# Minibinder mutations against a Geomicrobium DUF4440 protein

The target is a DUF4440 domain-containing protein from an unclassified Geomicrobium, possibly just one domain of it.

Target sequence: MEEVWQAVEAFRKDMNSGDVERINAWVSDAFVGYFGYYDDVAYRIYNGEEYRSDNIQTFQSYEGKRVEFRYTDLKTSLRKPDELILTATIDFHLDSQLLTTVLAVEVFKKEQAGWMLYRQHMEHFA

Starting binder sequence: MMTEEEQLELLYQLLESPEHPDEEIEIPGTGRTMTGREAVRLFREAYRQAPSREAALEAFERAVRA

Structure prediction before any mutation:
Amino acid sequence: MEEVWQAVEAFRKDMNSGDVERINAWVSDAFVGYFGYYDDVAYRIYNGEEYRSDNIQTFQSYEGKRVEFRYTDLKTSLRKPDELILTATIDFHLDSQLLTTVLAVEVFKKEQAGWMLYRQHMEHFA
Amino acid sequence: MMTEEEQLELLYQLLESPEHPDEEIEIPGTGRTMTGREAVRLFREAYRQAPSREAALEAFERAVRA
Repeated sequence: MEEVWQAVEAFRKDMNSGDVERINAWVSDAFVGYFGYYDDVAYRIYNGEEYRSDNIQTFQSYEGKRVEFRYTDLKTSLRKPDELILTATIDFHLDSQLLTTVLAVEVFKKEQAGWMLYRQHMEHFA
Repeated sequence: MMTEEEQLELLYQLLESPEHPDEEIEIPGTGRTMTGREAVRLFREAYRQAPSREAALEAFERAVRA
């Protein structure tokens, strides 16, 4: 329990650093992400390689700006000894300006290298 | 009303559903079954219209039970 909490906090710190190499190091080779804010009907689905590549471009566009992902209404469950499900509302700020709020589900799985980001699901609120 | 544990399990099941969209799943705490495709559709509709996660899950549960 404490180990996985420390991993989640370290992940959130790395996300807020805007350092894409640190962020992408969290991404499991088995990662699948589901992003619903591009289409009303279908998810945009990324595997781990696509997600890492997208992060490179995305965080490059943030270069020189302060990135902040604020998690609220955070709830977690250790679904299995090696699997944590986390839900939260995430407020994304760039240079202290709120740009978007999403409902997030994130799954962390314990792998050989440690806890890794295994699944991610994002929806916009209306 | 779904418990917090049931809500988290639901959210996990919905993450898996796009890989198996035509398989039936049981919605935790409701006794109802539907395909993953239909569950995801209802979930997305509820969440896009709601002011909070709690409101979205309540709306989803109502839609499932309807």

Every structure and binding effect described here comes from computation, not experiment.

## Glu4→Ile/Tyr47→Phe/Ala50→Trp

Q: What does greasier chemistry in the binder's first two helices and a loop do?

A: The mutant comes out behind in the prediction. Neither it nor the starting design docks convincingly, so contacts cannot say why. The start remains the running best.

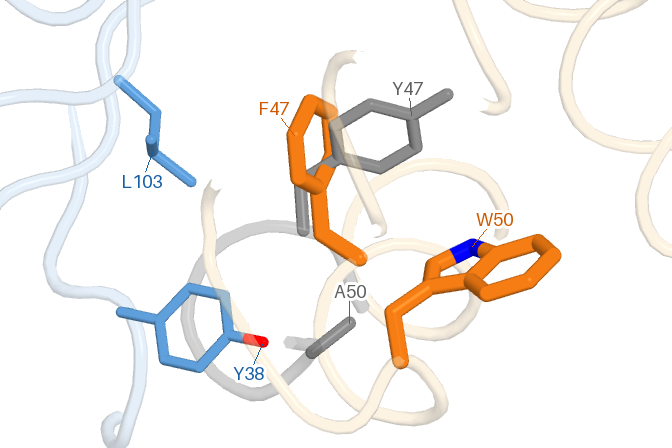
Tyr47→Phe/Ala50→Trp near target Tyr38 and Leu103, with the old binder laid onto the new pose, old side chains gray, new ones orange and target residues blue. Each close-up shows one of several predicted models, with close polar atoms joined by dashes; the text goes by what most predictions agree on, which may be fewer bonds.

## Glu9→Leu/Leu11→Tyr

Q: What if the binder's first helix trades an acid for leucine and gains an aromatic ring?

A: The prediction is about level. The binder still finds no reliable placement, and neither mutation is kept.

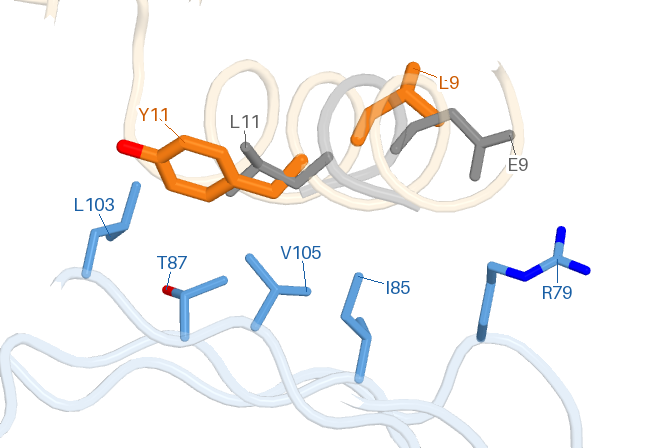
Glu9→Leu/Leu11→Tyr with target Arg79, Ile85, Thr87, Leu103 and Val105.

## Glu19→Leu/Arg48→Tyr

Q: How does removing a charge from each of the binder's first two helices play out?

A: By the model, binding is about as likely as before. With the docking still uncertain, there are no contacts to interpret, and the start stays.

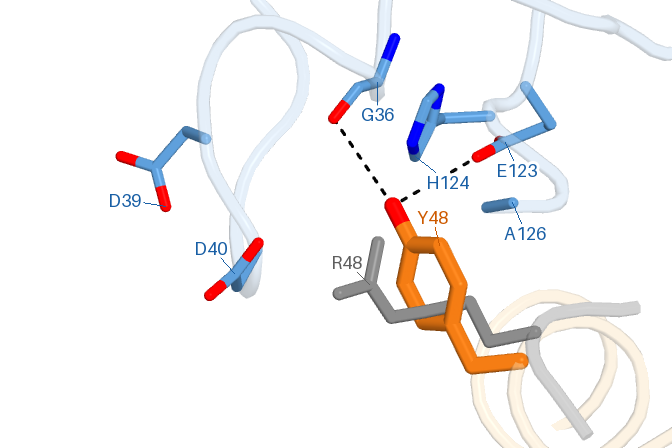
Arg48→Tyr with target Asp39, Asp40 and Glu123.

## Leu8→Met/Leu15→Ile/Pro51→Ile

Q: What comes of reshaping three nonpolar binder residues, two in the first helix and one in a loop?

A: This mutant is computed to be favorable and becomes the running best. A defined complex now appears. Met8 lies across the target's strands at Lys75, Thr76, Ser77, Ile85 and Thr87, while Ile15 nestles against target Tyr34, Val105, Arg119 and His121. Ile51 only grazes target Phe125. Flexible methionine and branched isoleucine plausibly suit the sheet's surface, though no single mutation can be credited.

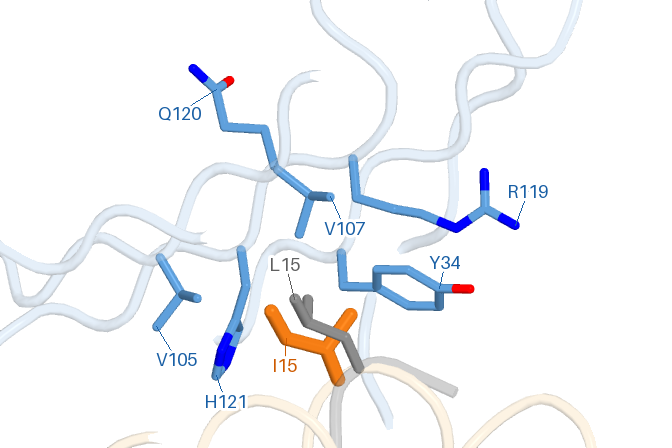
Leu15→Ile with target Tyr34, Val105, Arg119 and His121.

## Leu11→Tyr/Ile15→Glu/Arg53→Lys

Q: How do a ring and an acid in the binder's first helix combine with lysine in its third?

A: The computed result is essentially a tie, so the running best stands. Tyr11 covers target Thr87 and Val105, as leucine did. Lys53 keeps the salt bridge to target Asp73, adds hydrogen bonds to that residue's backbone and Thr87, and avoids arginine's close approach to positive Lys75.

Glu15 hydrogen-bonds to target His121 but gives up packing on Tyr34 and Arg119. Binder Glu4, Tyr12 and Glu16 also lose polar links, so gains and losses may cancel.

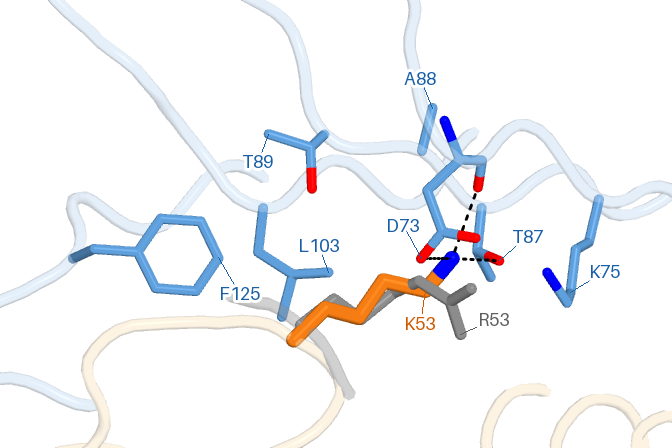
Arg53→Lys with target Asp73, Lys75, Thr87 and Leu103.

## Glu9→Lys/Tyr47→Leu/Arg48→Ser

Q: What follows a charge reversal in the binder's first helix and two smaller side chains in its second?

A: The mutant is less likely to bind, by the model, and its placement becomes unreliable. Glu9 paired with target Arg79, which lysine would probably repel. Tyr47 packed and hydrogen-bonded along target Leu103 and Glu123 to Phe125, and Arg48 reached the backbone of target Asp39. Any of these losses could matter.

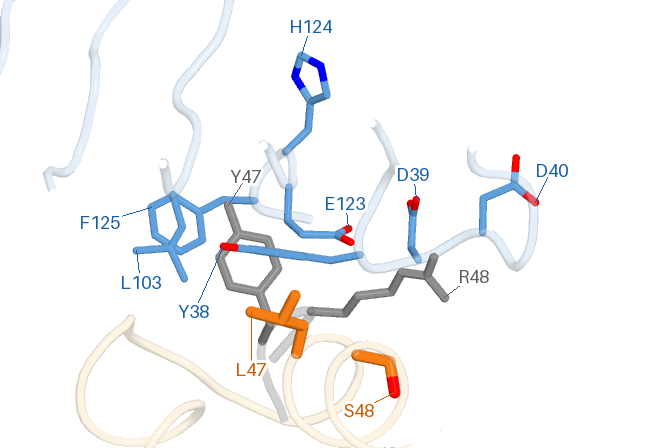
Tyr47→Leu/Arg48→Ser with target Asp39, Leu103, Glu123 and Phe125.

## Tyr12→Ser/Glu19→Arg

Q: What about a small polar residue and a reversed charge along the binder's first helix?

A: The pair is computed to be unfavorable, leaving no dependable complex. Tyr12 rested on target Arg79, Glu83 and Ile85 and hydrogen-bonded to Glu83, a reach serine lacks. Glu19 bonded to target Tyr34 and Arg119, so arginine there likely turns an attraction into repulsion.

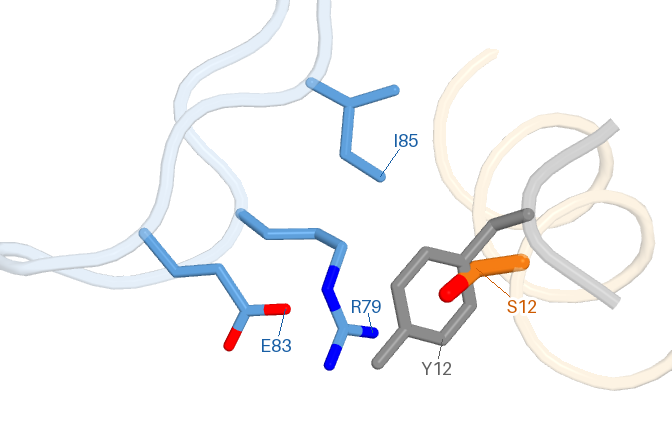
Tyr12→Ser with target Arg79, Glu83 and Ile85.

## Glu4→Trp/Ala50→Val/Arg53→Lys

Q: How does lysine at binder position 53 fare alongside bulkier residues at 4 and 50?

A: This mutant falls far behind in the prediction, with no trustworthy docking. Tryptophan cannot reproduce Glu4's salt bridge to target Lys75, and valine enlarges a loop residue that only brushed target Phe125. Lys53 was tolerated earlier, so its companions are the likelier culprits.

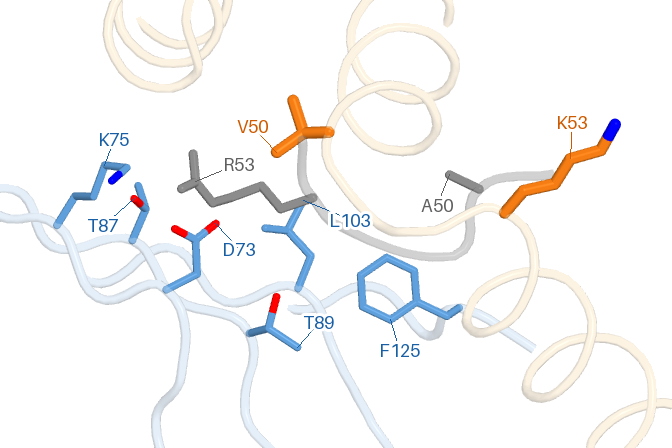
Ala50→Val/Arg53→Lys, laid onto the earlier design's pose, with target Asp73, Lys75 and Phe125.

## Leu11→Tyr/Tyr47→Met/Arg53→Lys

Q: What happens when Tyr11 and Lys53 come with methionine in the binder's second helix?

A: The mutant is far more likely to bind, by the model, and takes over as the running best. Tyr11 spreads beyond leucine's contacts to target Leu103. Lys53 again bonds to target Asp73 and Thr87, clear of Lys75. Met47 sheds tyrosine's hydrogen bonds but still packs on target Leu103, Glu123 and Phe125, and its backbone bonds to that of Ala126.

Binder Ile15 and Pro18 gain contacts, while Glu16 loses its salt bridge. Compared with the earlier tie, this mutant keeps Ile15 and adds Met47, and either could explain the difference.

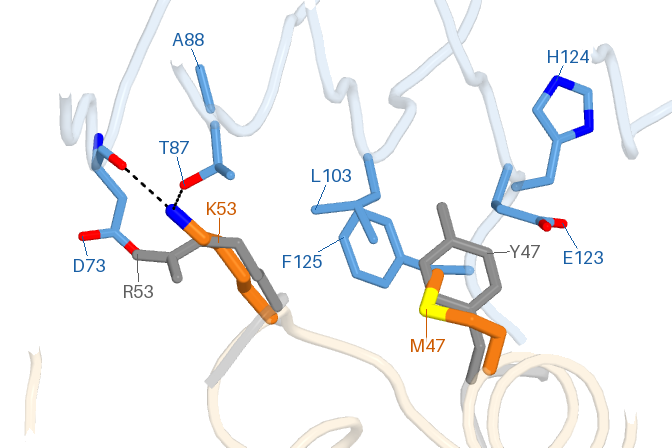
Tyr47→Met/Arg53→Lys with target Asp73, Thr87, Leu103, Glu123 and Phe125.

## Leu14→Arg/Arg48→Lys

Q: What is the effect of adding a positive charge to the binder's first helix and shortening one in its second?

A: The computed effect is strongly unfavorable, and the docking turns uncertain. Arg48 touched target Asp40 and hydrogen-bonded to its backbone, which lysine may do less well. Leu14 scarcely met target His121, so any harm from arginine there may involve the binder's own fold.

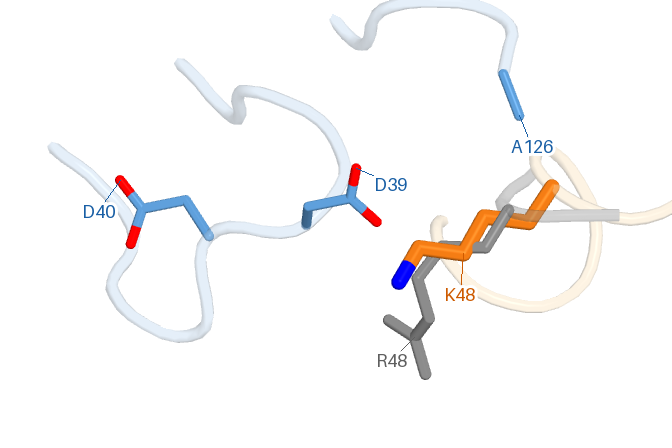
Arg48→Lys with target Asp39, Asp40 and Ala126.

## Glu9→Asp/Tyr12→Phe/Arg44→Lys

Q: How does the binder respond to three conservative swaps in its first two helices?

A: It lands far behind in the prediction, without a settled position. Aspartate shortens Glu9's reach toward target Arg79, and phenylalanine lacks the hydroxyl that bonded to target Glu83. Arg44 formed a salt bridge with target Glu123 and hydrogen bonds to the backbone of Gly36, Asp39, Val41 and Ala42. Lysine keeps the charge but probably cannot span that network.

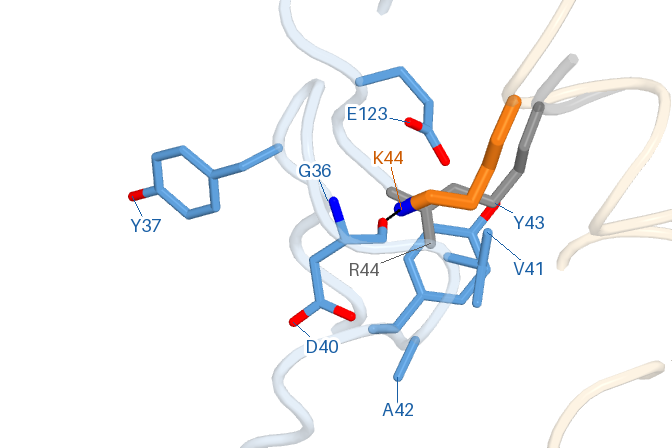
Arg44→Lys with target Gly36, Val41, Ala42 and Glu123.

## Glu19→Lys/Arg48→Gly/Ser52→Pro

Q: What results from reversing a binder charge while introducing glycine and proline?

A: Binding becomes much less likely, by the model, and no clear complex forms. Lys19 replaces the acid that paired with target Arg119. Gly48 removes the side chain that met target Asp40 and may loosen the second helix. Ser52 hardly contacted target Phe125, but proline could constrain its loop.

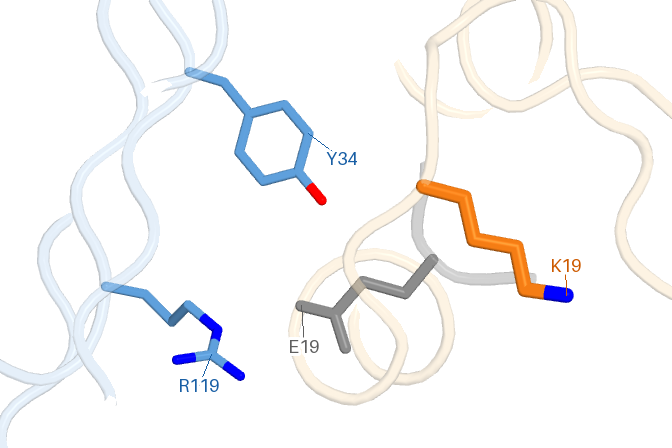
Glu19→Lys with target Tyr34 and Arg119.

## Arg44→Ala/Arg48→Lys/Ala50→Leu

Q: What if two arginines of the binder's second helix change along with the following loop?

A: The mutant is computed to be very unfavorable and has no reliable placement. Alanine cannot supply Arg44's bonds to the target's loop and Glu123, and Lys48 again alters the contact with target Asp40. Leucine might also disturb the backbone hydrogen bond between binder Ala50 and target Ala126.

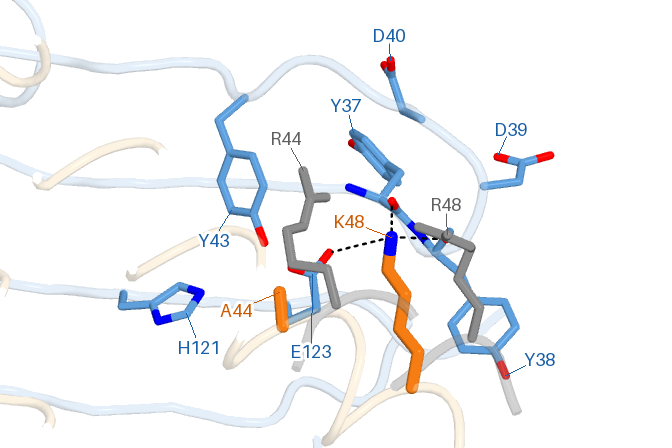
Arg44→Ala/Arg48→Lys with target Asp39, Asp40, Tyr43 and Glu123.

## Tyr12→Asp/Ala50→Leu/Ile51→Trp

Q: How does an acid in the binder's first helix go with two larger loop residues?

A: The prediction puts this mutant far behind, its docking unresolved. Asp12 removes the ring that lay on target Arg79 and Ile85 and would bring negative charge near Glu83. Leu50 and Trp51 may crowd the target's end, where Ala50 bonded to Ala126 and Ile51 made only glancing contact.

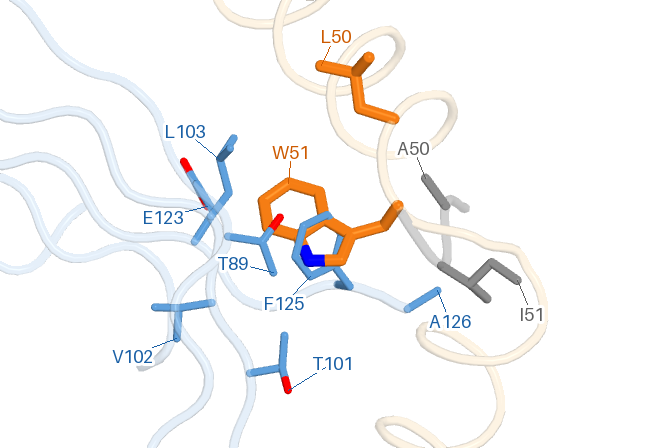
Ala50→Leu/Ile51→Trp, laid onto the earlier design's pose, with target Leu103, Phe125 and Ala126.

## Val40→Phe/Arg44→Asn/Ala50→Leu

Q: What do a ring and an amide in the binder's second helix do alongside Leu50?

A: They make binding far less likely, by the model, with no convincing complex. Binder Val40 packed against target Tyr43, where phenylalanine may be too large. Asparagine is short and neutral, a poor stand-in for Arg44's loop bonds and salt bridge. Leu50 again clouds the attribution.

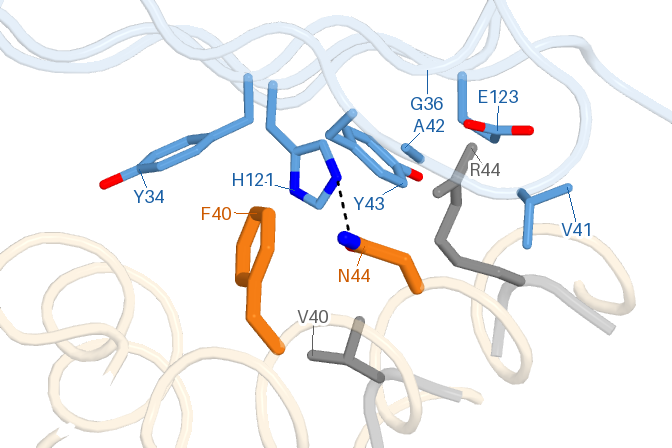
Val40→Phe/Arg44→Asn with target Gly36, Tyr43 and Glu123.

## Tyr12→Trp/Glu19→Met/Arg44→Glu

Q: How about a larger ring, a neutralized acid and a reversed charge in the binder's first two helices?

A: The combination is computed to be highly unfavorable, and the docking is lost. Trp12 lacks the hydroxyl that met target Glu83, and Met19 cannot form a salt bridge with target Arg119. Glu44 would face acidic target Glu123 and backbone carbonyls, probably repelling what arginine attracted.

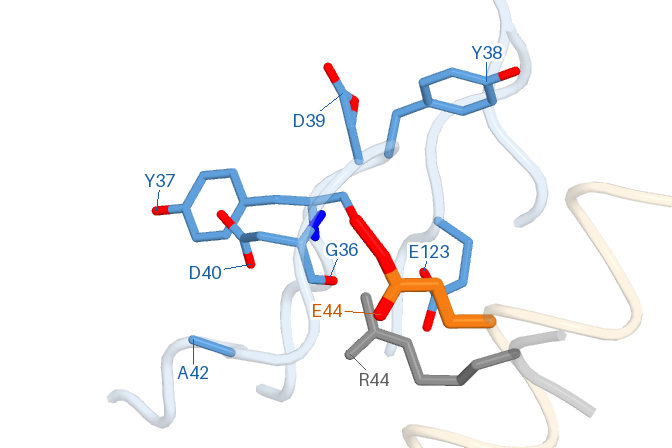
Arg44→Glu with target Gly36, Asp39, Asp40 and Glu123.

## Pro18→Leu/Glu58→Arg

Q: What comes of replacing a proline in the binder's first helix and reversing a charge in its third?

A: This mutant comes out far ahead in the prediction and is the new running best. Leu18 touches the same target residues as proline, Tyr34, Tyr43 and His121, but may fill that aromatic patch better and steady the helix. Binder Phe43 now reaches target His121, while binder Ile15 and Arg44 lose some contacts. Position 58 makes no lasting target contact either way, although an indirect contribution remains possible.

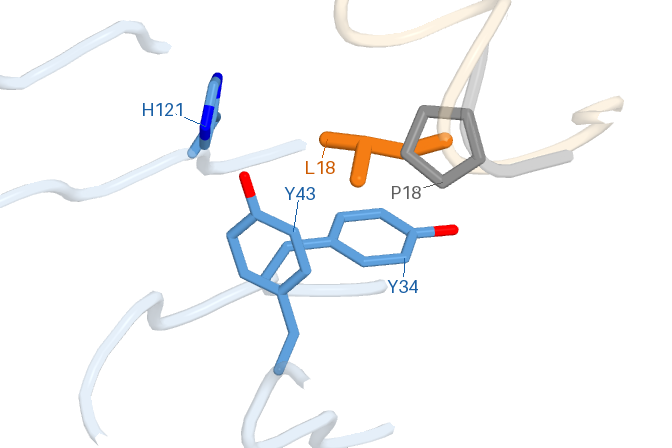
Pro18→Leu with target Tyr34, Tyr43 and His121.

## Gln49→Val/Ala50→Ser/Lys53→Tyr

Q: What happens when the stretch linking the binder's second and third helices changes at three sites?

A: The mutant is much less likely to bind, by the model, though it still docks. Tyr53 packs on target Leu103 and Ala104 and bonds to Leu103's backbone, abandoning lysine's links to Asp73 and Thr87. Ser50 loses the backbone bond to target Ala126, and Val49 gives up glutamine's faint touch there. Binder Val40, Phe43 and Met47 also lose packing, suggesting a wider shift.

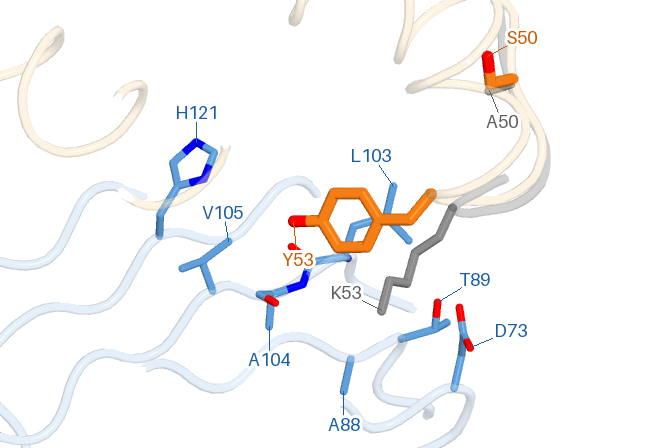
Ala50→Ser/Lys53→Tyr with target Asp73, Leu103 and Ala104.

## Tyr12→Gln/Lys53→Ile

Q: How do an amide in the binder's first helix and a nonpolar residue in its third perform?

A: They are computed to be strongly unfavorable. Gln12 still touches target Arg79 and Ile85 but loses Glu83. Ile53 keeps only the packing on target Leu103, with no bonds to Asp73 or Thr87. Binder Met47 and Ala50 also release target Ala126. Packing alone seems unable to replace these polar anchors.

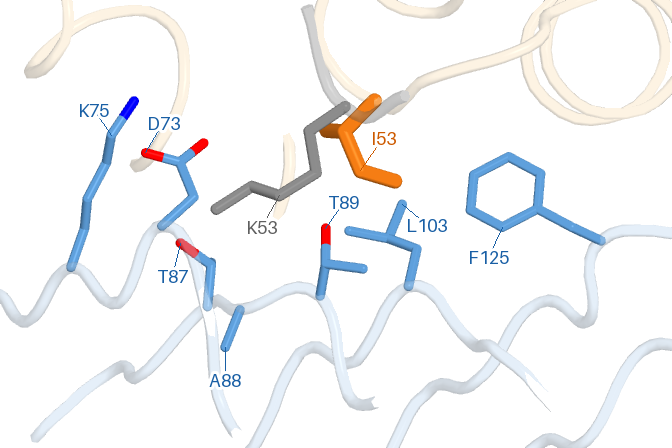
Lys53→Ile with target Asp73, Thr87 and Leu103.

## What this target wants from a binder

The best design overall carries Leu8→Met/Leu11→Tyr/Leu15→Ile/Pro18→Leu/Tyr47→Met/Pro51→Ile/Arg53→Lys/Glu58→Arg. It comes out far ahead of the start in the prediction, with a confidently modelled interface.

Final binder sequence: MMTEEEQMELYYQLIESLEHPDEEIEIPGTGRTMTGREAVRLFREAMRQAISKEAALRAFERAVRA

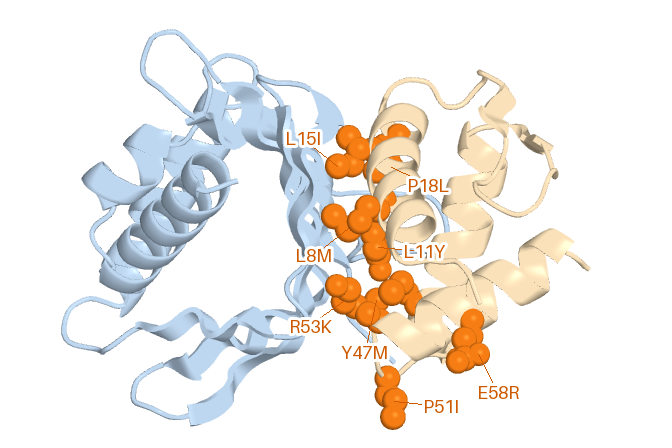
The final complex, with the target pale blue, the binder pale orange and side chains that differ from the start as orange spheres.

The predictions favor nonpolar and aromatic side chains across the target's sheet. Binder Met8, Tyr11, Ile15, Phe43 and Met47 together cover target Ile85, Thr87, Leu103, Val105, His121 and Phe125, while binder Leu18 and Val40 meet target Tyr43.

Around that core, they favor matched polar partners. Binder Glu4, Glu9 and Glu19 pair with target Lys75, Arg79 and Arg119, respectively. Binder Tyr12 hydrogen-bonds to target Glu83, Arg44 holds the target's loop backbone and Glu123, and Lys53 engages target Asp73 and Thr87. Small Ala50 sits with its backbone bonded to target Ala126.

The model argues against removing or reversing those charges, replacing binder Tyr12, Arg44 or Arg48, and enlarging Ala50. Because every mutant changes several residues, these preferences are inferred from combinations.